# Mutating a nanobody against a putative quinol monooxygenase

Target, a putative quinol monooxygenase from Gammaproteobacteria: MSIVVNLQSKAKPETTTKLISFIEEKLPAVRGFSGCMQVSICLNRDSGDLLFYEKWSSKEAHEKYLLNIQNNGVMAQLMSYLSDPPTVNYYESLDI

Starting nanobody: EVQLVESGGGLVQAGGSLRLSCVASGIDVSTSFLAWYRQPPGNERDWVATIFVGGISYADSVKGRFTVSRDNAKNTLYLQMNSLEPEDTATYYCWDFYSNIWGQGTLVTVSS

Computed backbone of the complex, before any changes:
């Protein structure tokens, strides 16, 4: 059963363009990571609210991705662009 | 219920060192995704470092001066701060990614 990962954060206003470019550069790597099924990025430009809507084969697969970006420096770069820490919610994908 | 309690803050002279502690309950620090944040007076919170399993990341401003570690037996996360500078003055918080729970914070003041 696949899972949906909903990551919410807020972009720093002064670096939003750099953040979007950074995410765009890294998207092929996350989309090609084992167990990644979908990644969609949404931004509310008025508030700076940033949504990562993701679908993964399992929570474990998503956690392996998190460890990978922790170890290769991508996590540090991402965190530098955000004004709020990301919050995560996991959902079971219902077949309906 | 997840709870995080920071301690170890205080007044220190520039160039000095401090070690902060974050005692956790309701989670296991050995497998948790935890972070240190700091909030300078009158400013927004800034990310300091993250730890997840064996991976650790640091903000550029603290790299080489701050070290994250943990003691799994005490279920405690540490932040060793060396070569402290006045701009390191802030309230330091630990944060758990999965629960989105913050500690109460511990104040660090670095005098010149």
């Amino acid at each position: 059963m696949s899972i949906v990962v909903n990551l919410q954060s807020k972009a720093k206003p002064e670096t939003t363009t750099k953040l979007i470019s950074f995410i765009e550069e890294k998207l092929p790597a996350v989309r090609g990571f084992s167990g990644c099924m979908q990644v969609s990025i949404c931004l509310n430009r008025d508030s700076g609210d940033l949504l990562f809507y993701e679908k993964w084969s399992s929570k474990e697969a998503h956690e392996k991705y998190l460890l990978n970006i922790q170890n290769n420096g991508v996590m540090a770069q991402l965190m530098s662009y955000l004004s709020d820490p990301p919050t995560v919610n996991y959902y079971e994908s219902l077949d309906i | 219920e997840v709870q995080l309690v920071e301690s170890g803050g205080g007044l220190v002279q520039a160039g000095g060192s401090l070690r902060l502690s974050c005692v956790a309950s309701g989670i296991d620090v050995s497998t948790s995704f935890l972070a240190w944040y700091r909030q300078p007076p009158g400013n927004e919170r800034d990310w300091v470092a993250t730890i997840f399993v064996g991976g650790i990341s640091y903000a550029d401003s603290v790299k080489g001066r701050f070290t994250v570690s943990r003691d799994n037996a005490k279920n405690t996360l540490y932040l060793q701060m060396n070569s402290l500078e006045p701009e390191d003055t802030a309230t330091y918080y630990c944060w758990d990614f999965y629960s989105n729970i913050w500690g109460q914070g511990t104040l660090v003041t670095v005098s010149s």

The site spans a helical face of the target, including E63, L66, L67, Q70, M75, A76 and M79, and a neighbouring stretch from P85 to Y90. Residues are numbered sequentially along each chain, not by an antibody scheme.

All structures and outcomes here are computed, not measured. Mutations are always in the nanobody. Each variant is built on the reference, the best design so far, and compared with it.

## F52S/W95Y

F52 in CDR2 rests on target E63, L66 and L67, and W95 in CDR3 on target P85 and P86. What do smaller side chains do?

Result: Predicted affinity is much lower, with no reliable binding pose. Shrinking two hydrophobic contacts at once may cost too much.

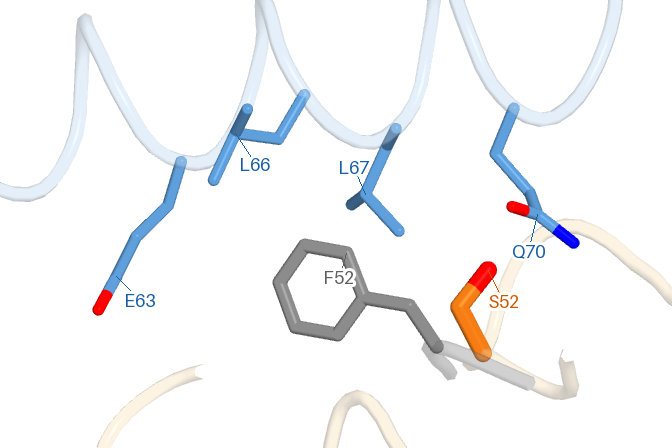
F52S near target E63, L66, L67 and Q70, with the old side chain gray, the new one orange and target residues blue. Only one of the repeated predictions is pictured each time, with dashes for its possible hydrogen bonds; the discussion ignores those that don't recur across predictions.

## F52W/Y98L/N100V

In CDR3, Y98 hydrogen-bonds to target E63 and lies against target Y90, while N100 grazes target T87. What if both turn aliphatic and F52 grows?

Result: The variant has far lower predicted affinity. The pose shifts, taking W52 to target N71, G73 and A76. L98 makes only glancing contacts and V100 none that persist, so losing the tyrosine's anchorage may contribute.

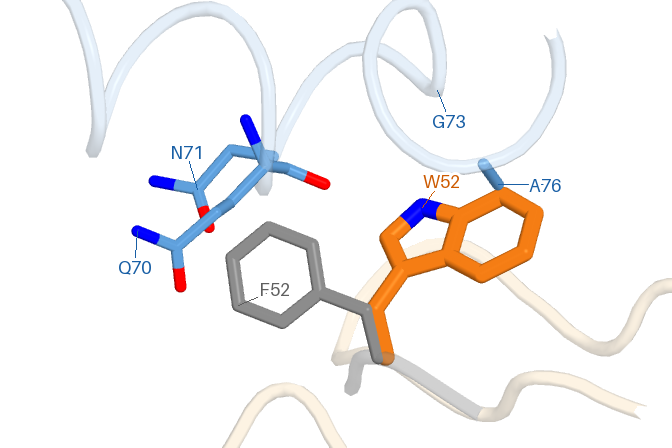
F52W by target Q70, N71, G73 and A76, with the old binder overlaid on the new pose.

## F33W/I51V/G55F

F33 in CDR1 contacts target L66 and M75. In CDR2, I51 brushes target Q70 and the G55 backbone hydrogen-bonds to it. How do two bigger side chains and a trimmed one fare?

Result: Predicted affinity is much lower, and no dependable pose emerges. Either large ring could crowd the helical face.

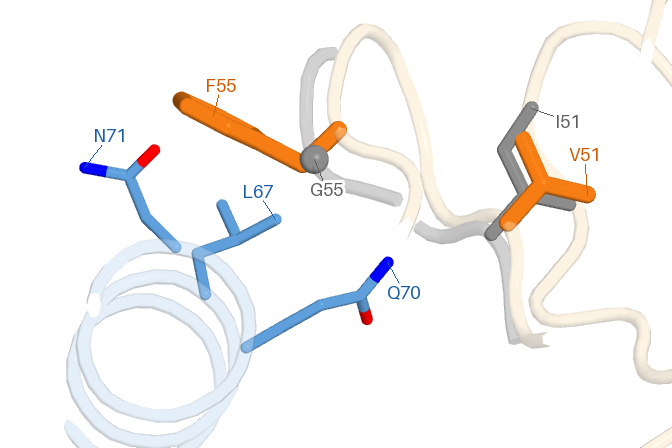
G55F and I51V beside target L67, Q70 and N71.

## G55K/W95T

What happens when G55, by target Q70, becomes lysine and W95, on the target prolines, becomes threonine?

Result: This pair gives far lower predicted affinity. K55 keeps the backbone bond and reaches target N71, but T95 holds only P85. Binder S57 loses a hydrogen bond and F97 rearranges, suggesting disruption beyond the mutated positions.

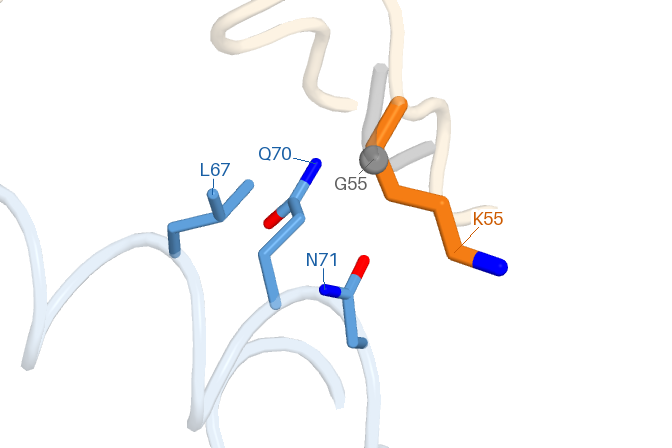
G55K near target L67, Q70 and N71.

## G55N/F97L/Y98G

F97 in CDR3 touches target L7, P86 and V88, and Y98 touches E63 and Y90. What follows from removing both rings and putting asparagine at G55, beside target Q70?

Result: Predicted affinity is much lower. L97 retains only target V88, G98 has no stable contact, and N55 trades the Q70 bond for contact with N71. New salt bridges from binder R45 and D46 to target D84 and K12 apparently cannot compensate.

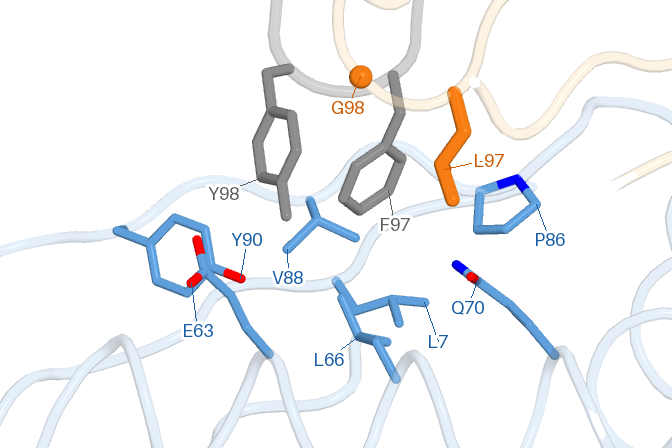
F97L and Y98G among target L7, E63, L66, Q70, P86, V88 and Y90.

## G55K/Y98F

Y98 hydrogen-bonds to target E63, and G55 to target Q70. What if the first loses its hydroxyl and the second becomes lysine?

Result: Predicted affinity is lower. F98 nestles against target E63, L66, V88 and Y90 but cannot make the hydroxyl's bond. K55 keeps its backbone bond, while binder S57 loses one to Q70. Either loss could matter.

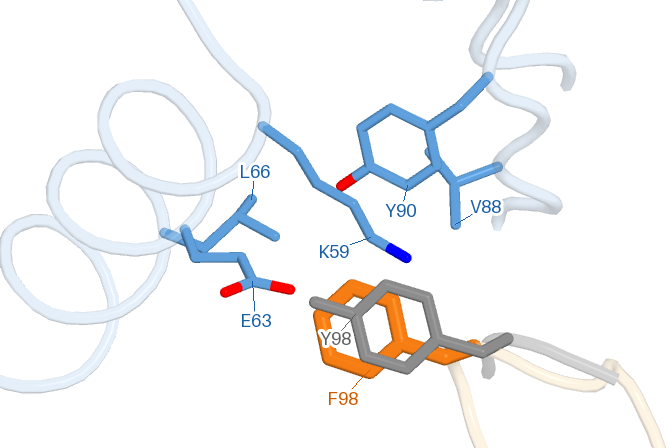
Y98F with target K59, E63, L66, V88 and Y90.

## T50N/F97V

T50 in CDR2 makes two hydrogen bonds with target Q70, and F97 spans target L7, P86 and V88. How do asparagine and valine compare?

Result: Predicted affinity is essentially unchanged, and the reference stays. N50 only skims the target and V97 keeps just V88, which binder Y98 now also touches. The contacts do not explain why so little is lost.

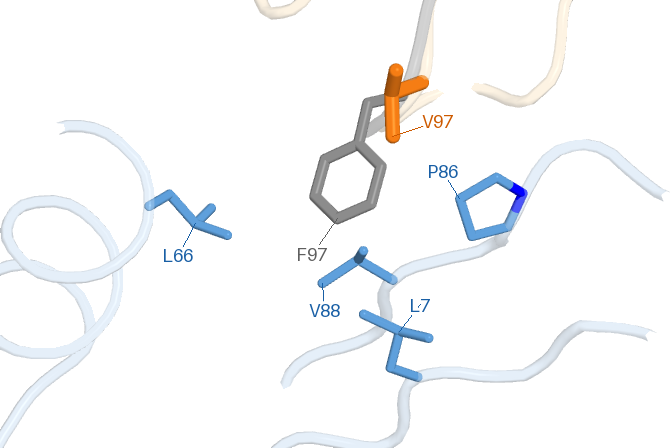
F97V near target L7, L66, P86 and V88.

## F52A/V53A/F97I

F52 covers target E63, L66 and L67, its CDR2 neighbour V53 grazes L67, and F97 reaches the strand at V88. What does shrinking all three do?

Result: It leaves predicted affinity far lower, without a trustworthy pose. Stripping hydrophobic surface from both loops is a plausible cause.

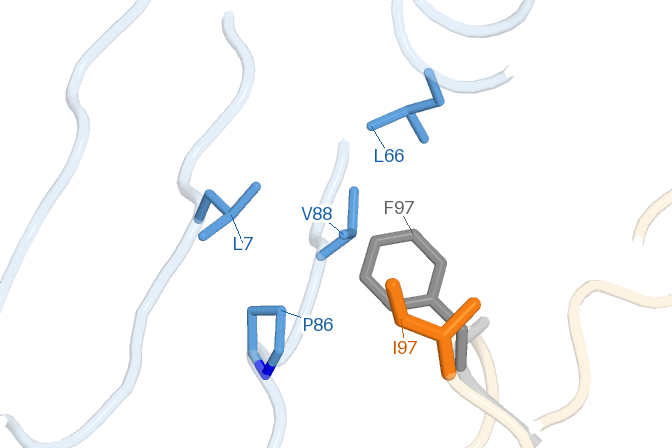
F97I alongside target L7, L66, P86 and V88.

## S57Y/F97I

S57 in CDR2 hydrogen-bonds twice to target Q70 and touches A76. What if it becomes tyrosine, with isoleucine replacing F97 at target P86 and V88?

Result: Predicted affinity is much lower and the pose is uncertain. The cost cannot be assigned to either mutation.

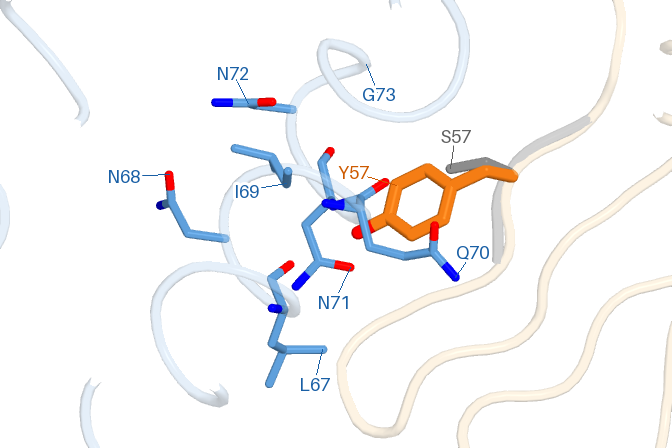
S57Y by target L67 through G73, with the variant overlaid on the earlier pose.

## F33Y/F97I

What if that same replacement of F97 accompanies a hydroxyl on F33, which sits against target L66 and M75?

Result: Predicted affinity is far lower, again with no convincing pose. A hydroxyl may suit this greasy patch poorly, but F97I, shared by three poorly scoring variants, is also suspect.

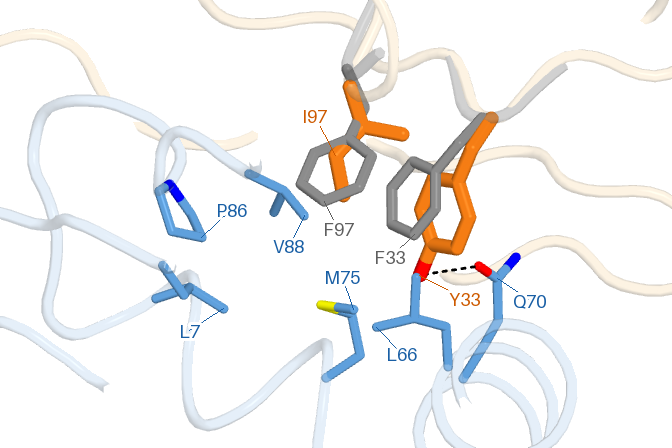
F97I and F33Y among target L7, L66, Q70, M75, P86 and V88.

## V53F/I56L/S57D

In CDR2, V53 and I56 lightly touch target L67 and Q70 respectively, and S57 bonds to Q70. How do a ring, a leucine and an acid fare?

Result: Much lower predicted affinity follows. F53 finds no lasting contact and L56 stays peripheral. D57 exchanges the Q70 bonds for one to the target A76 backbone, perhaps a poor return for partly burying a charge.

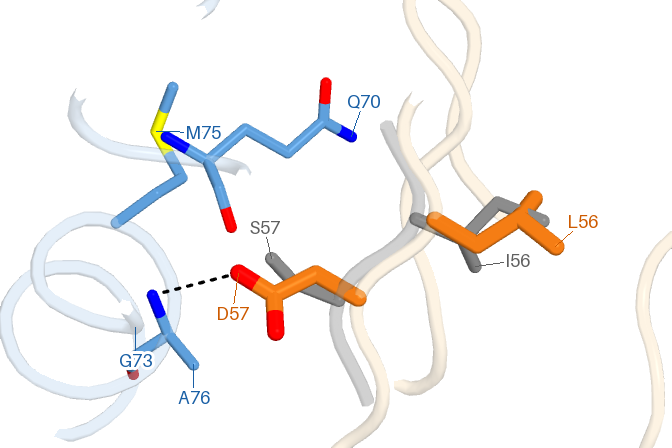
S57D and I56L near target Q70, G73, M75 and A76.

## G54D/N100L

G54 in CDR2 and N100 in CDR3 barely reach target L67 and T87, respectively. What do aspartate and leucine do at these edges?

Result: Predicted affinity is higher, and this variant becomes the reference. L100 settles against target T87, while D54 remains marginal. Binder F97 moves from target L7 and V88 toward M79, and S57 gains M75. The added packing may explain the gain, though neither mutation is tested alone.

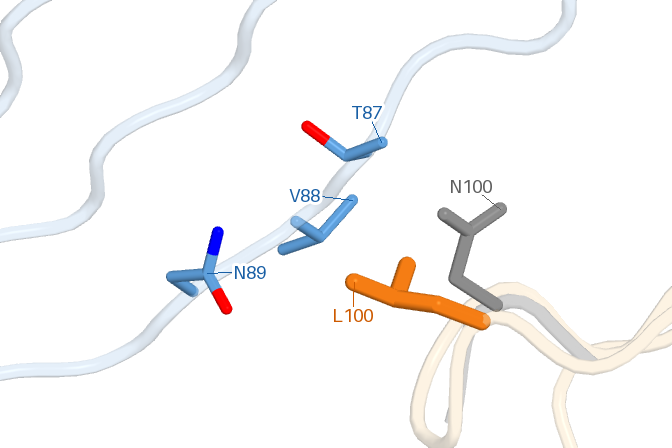
N100L beside target T87, V88 and N89.

## F33I/F97L/Y98H

F33 touches target L66 and M75, F97 now touches M79 and P86, and Y98 bonds to E63. What if all three get smaller?

Result: Predicted affinity is far lower, and no reliable pose is found. These rings probably supply much of the interface's packing together.

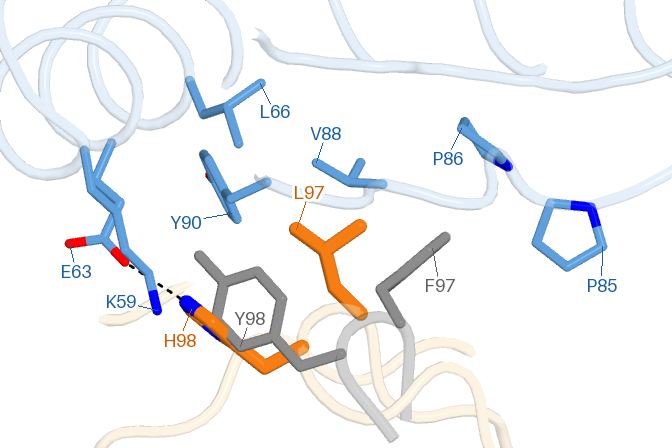
Y98H and F97L with target K59, E63, L66, P85, P86, V88 and Y90.

## T50S/F52H/S57V

T50 now just brushes target Q70 and M79, F52 lies on E63, L66 and L67, and S57 bonds to Q70. How does this CDR2 remodelling fare?

Result: The variant shows much lower predicted affinity and no credible pose. Valine cannot hydrogen-bond through its side chain, and histidine may suit the target leucines less well.

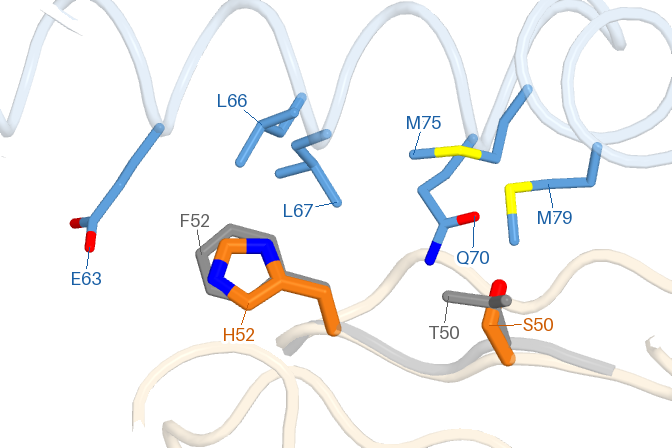
F52H and T50S by target E63, L66, L67, Q70, M75 and M79, with the variant overlaid on the earlier pose.

## S57F/W95V/L100Q

S57 bonds to target Q70 and touches M75 and A76, W95 rests on P85, and L100 on T87. What do phenylalanine, valine and glutamine bring?

Result: Predicted affinity is higher, making this the new reference. The pose shifts, and F57 lies across target N71, N72, G73 and A76. V95 still touches P85, and Q100 keeps T87 while hydrogen-bonding to the P86 backbone. Binder F33 and Y37 gain target M79, and F52 leaves E63 and L66. The three mutations may work jointly to favor this placement.

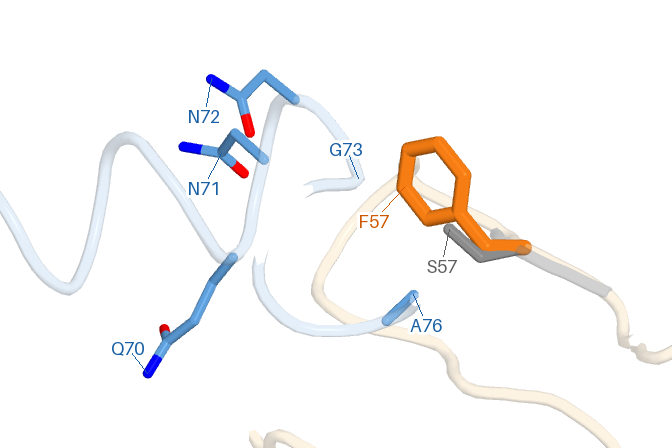
S57F by target Q70, N71, N72, G73 and A76, with the old binder overlaid on the new pose.

## F97L/Y98F

F97 now contacts target M75, P85 and P86, and Y98 hydrogen-bonds to target Q70. What happens without the first ring and the second's hydroxyl?

Result: Predicted affinity is much lower, and the pose differs. L97 keeps target P85 and pairs backbones with V88, while F98 lies on L66, V88 and Y90. Losing the M75 contact and Q70 bond may loosen CDR3's hold on the helical face.

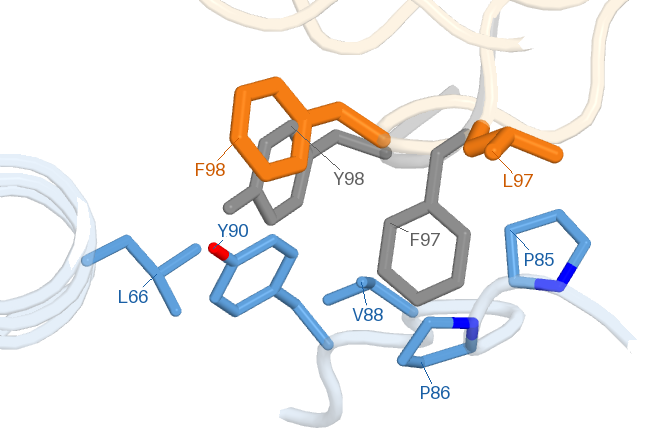
F97L and Y98F near target L66, P85, P86, V88 and Y90, with the old binder overlaid on the new pose.

## F52N/V53S/G55S

F52 now sits against target L67, Q70 and N71, while V53 and G55 have no consistent contacts. What do three small polar residues do?

Result: The variant has higher predicted affinity and becomes the reference. N52 hydrogen-bonds to target Q70 and N71, S55 bonds to N71, and S53 stays clear. Earlier replacements of F52 started from a pose where it faced two leucines. Here it faces mostly amides, which likely favors a polar partner.

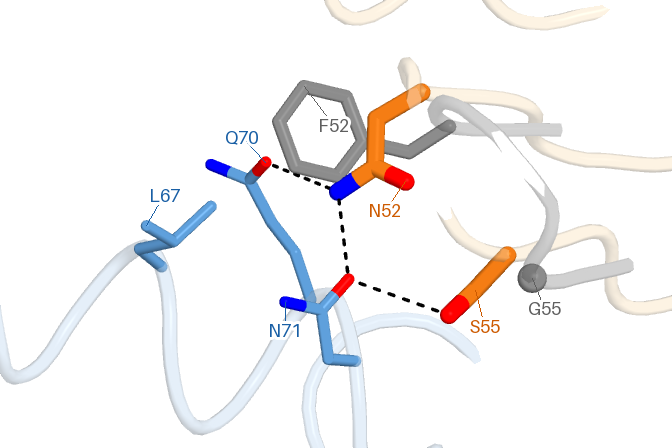
F52N and G55S beside target L67, Q70 and N71.

## F52N/V53S/G54D/G55S/S57F/W95V/N100Q

The best design overall carries these seven mutations. Its predicted affinity is far higher than the starting nanobody's, and its interface is modelled with confidence.

Final nanobody: EVQLVESGGGLVQAGGSLRLSCVASGIDVSTSFLAWYRQPPGNERDWVATINSDSIFYADSVKGRFTVSRDNAKNTLYLQMNSLEPEDTATYYCVDFYSQIWGQGTLVTVSS

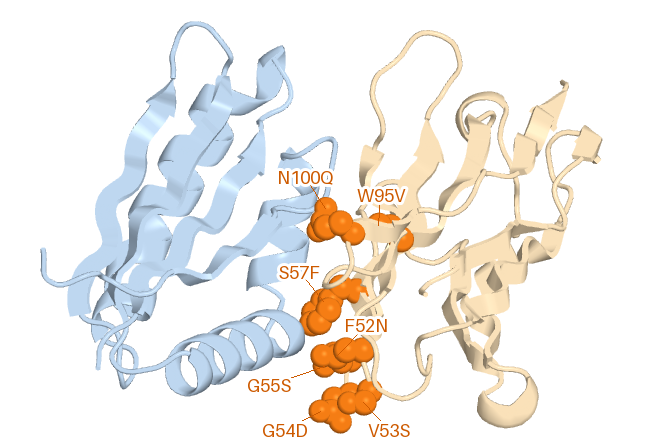
The final complex, with the target pale blue, the binder pale orange and side chains that differ from the start as orange spheres.

## What this target wants from a binder

The predictions favor a hydrophobic centre, with binder F33, W47 and F97 around target M75, A76 and M79. Binder Y37, V95, F97 and W102 cover target P85, so position 95 need not be large in this combination.

Around that centre, they favor matched polar groups: binder N52, S55 and Y98 for target Q70 and N71, and Q100 for the P86 backbone. Framework R45 and D46 form salt bridges with target D84 and K12. Binder F57 provides a flat cover for target N71 through G73 and A76.

The predictions argue against replacing F33 or Y98, putting leucine or isoleucine at 97, or placing a large residue at 55. Every such variant has lower predicted affinity, although each carries other mutations too. Finally, the preferred side chain seems to depend on the pose, as at position 52, so check what a residue currently faces before choosing its replacement.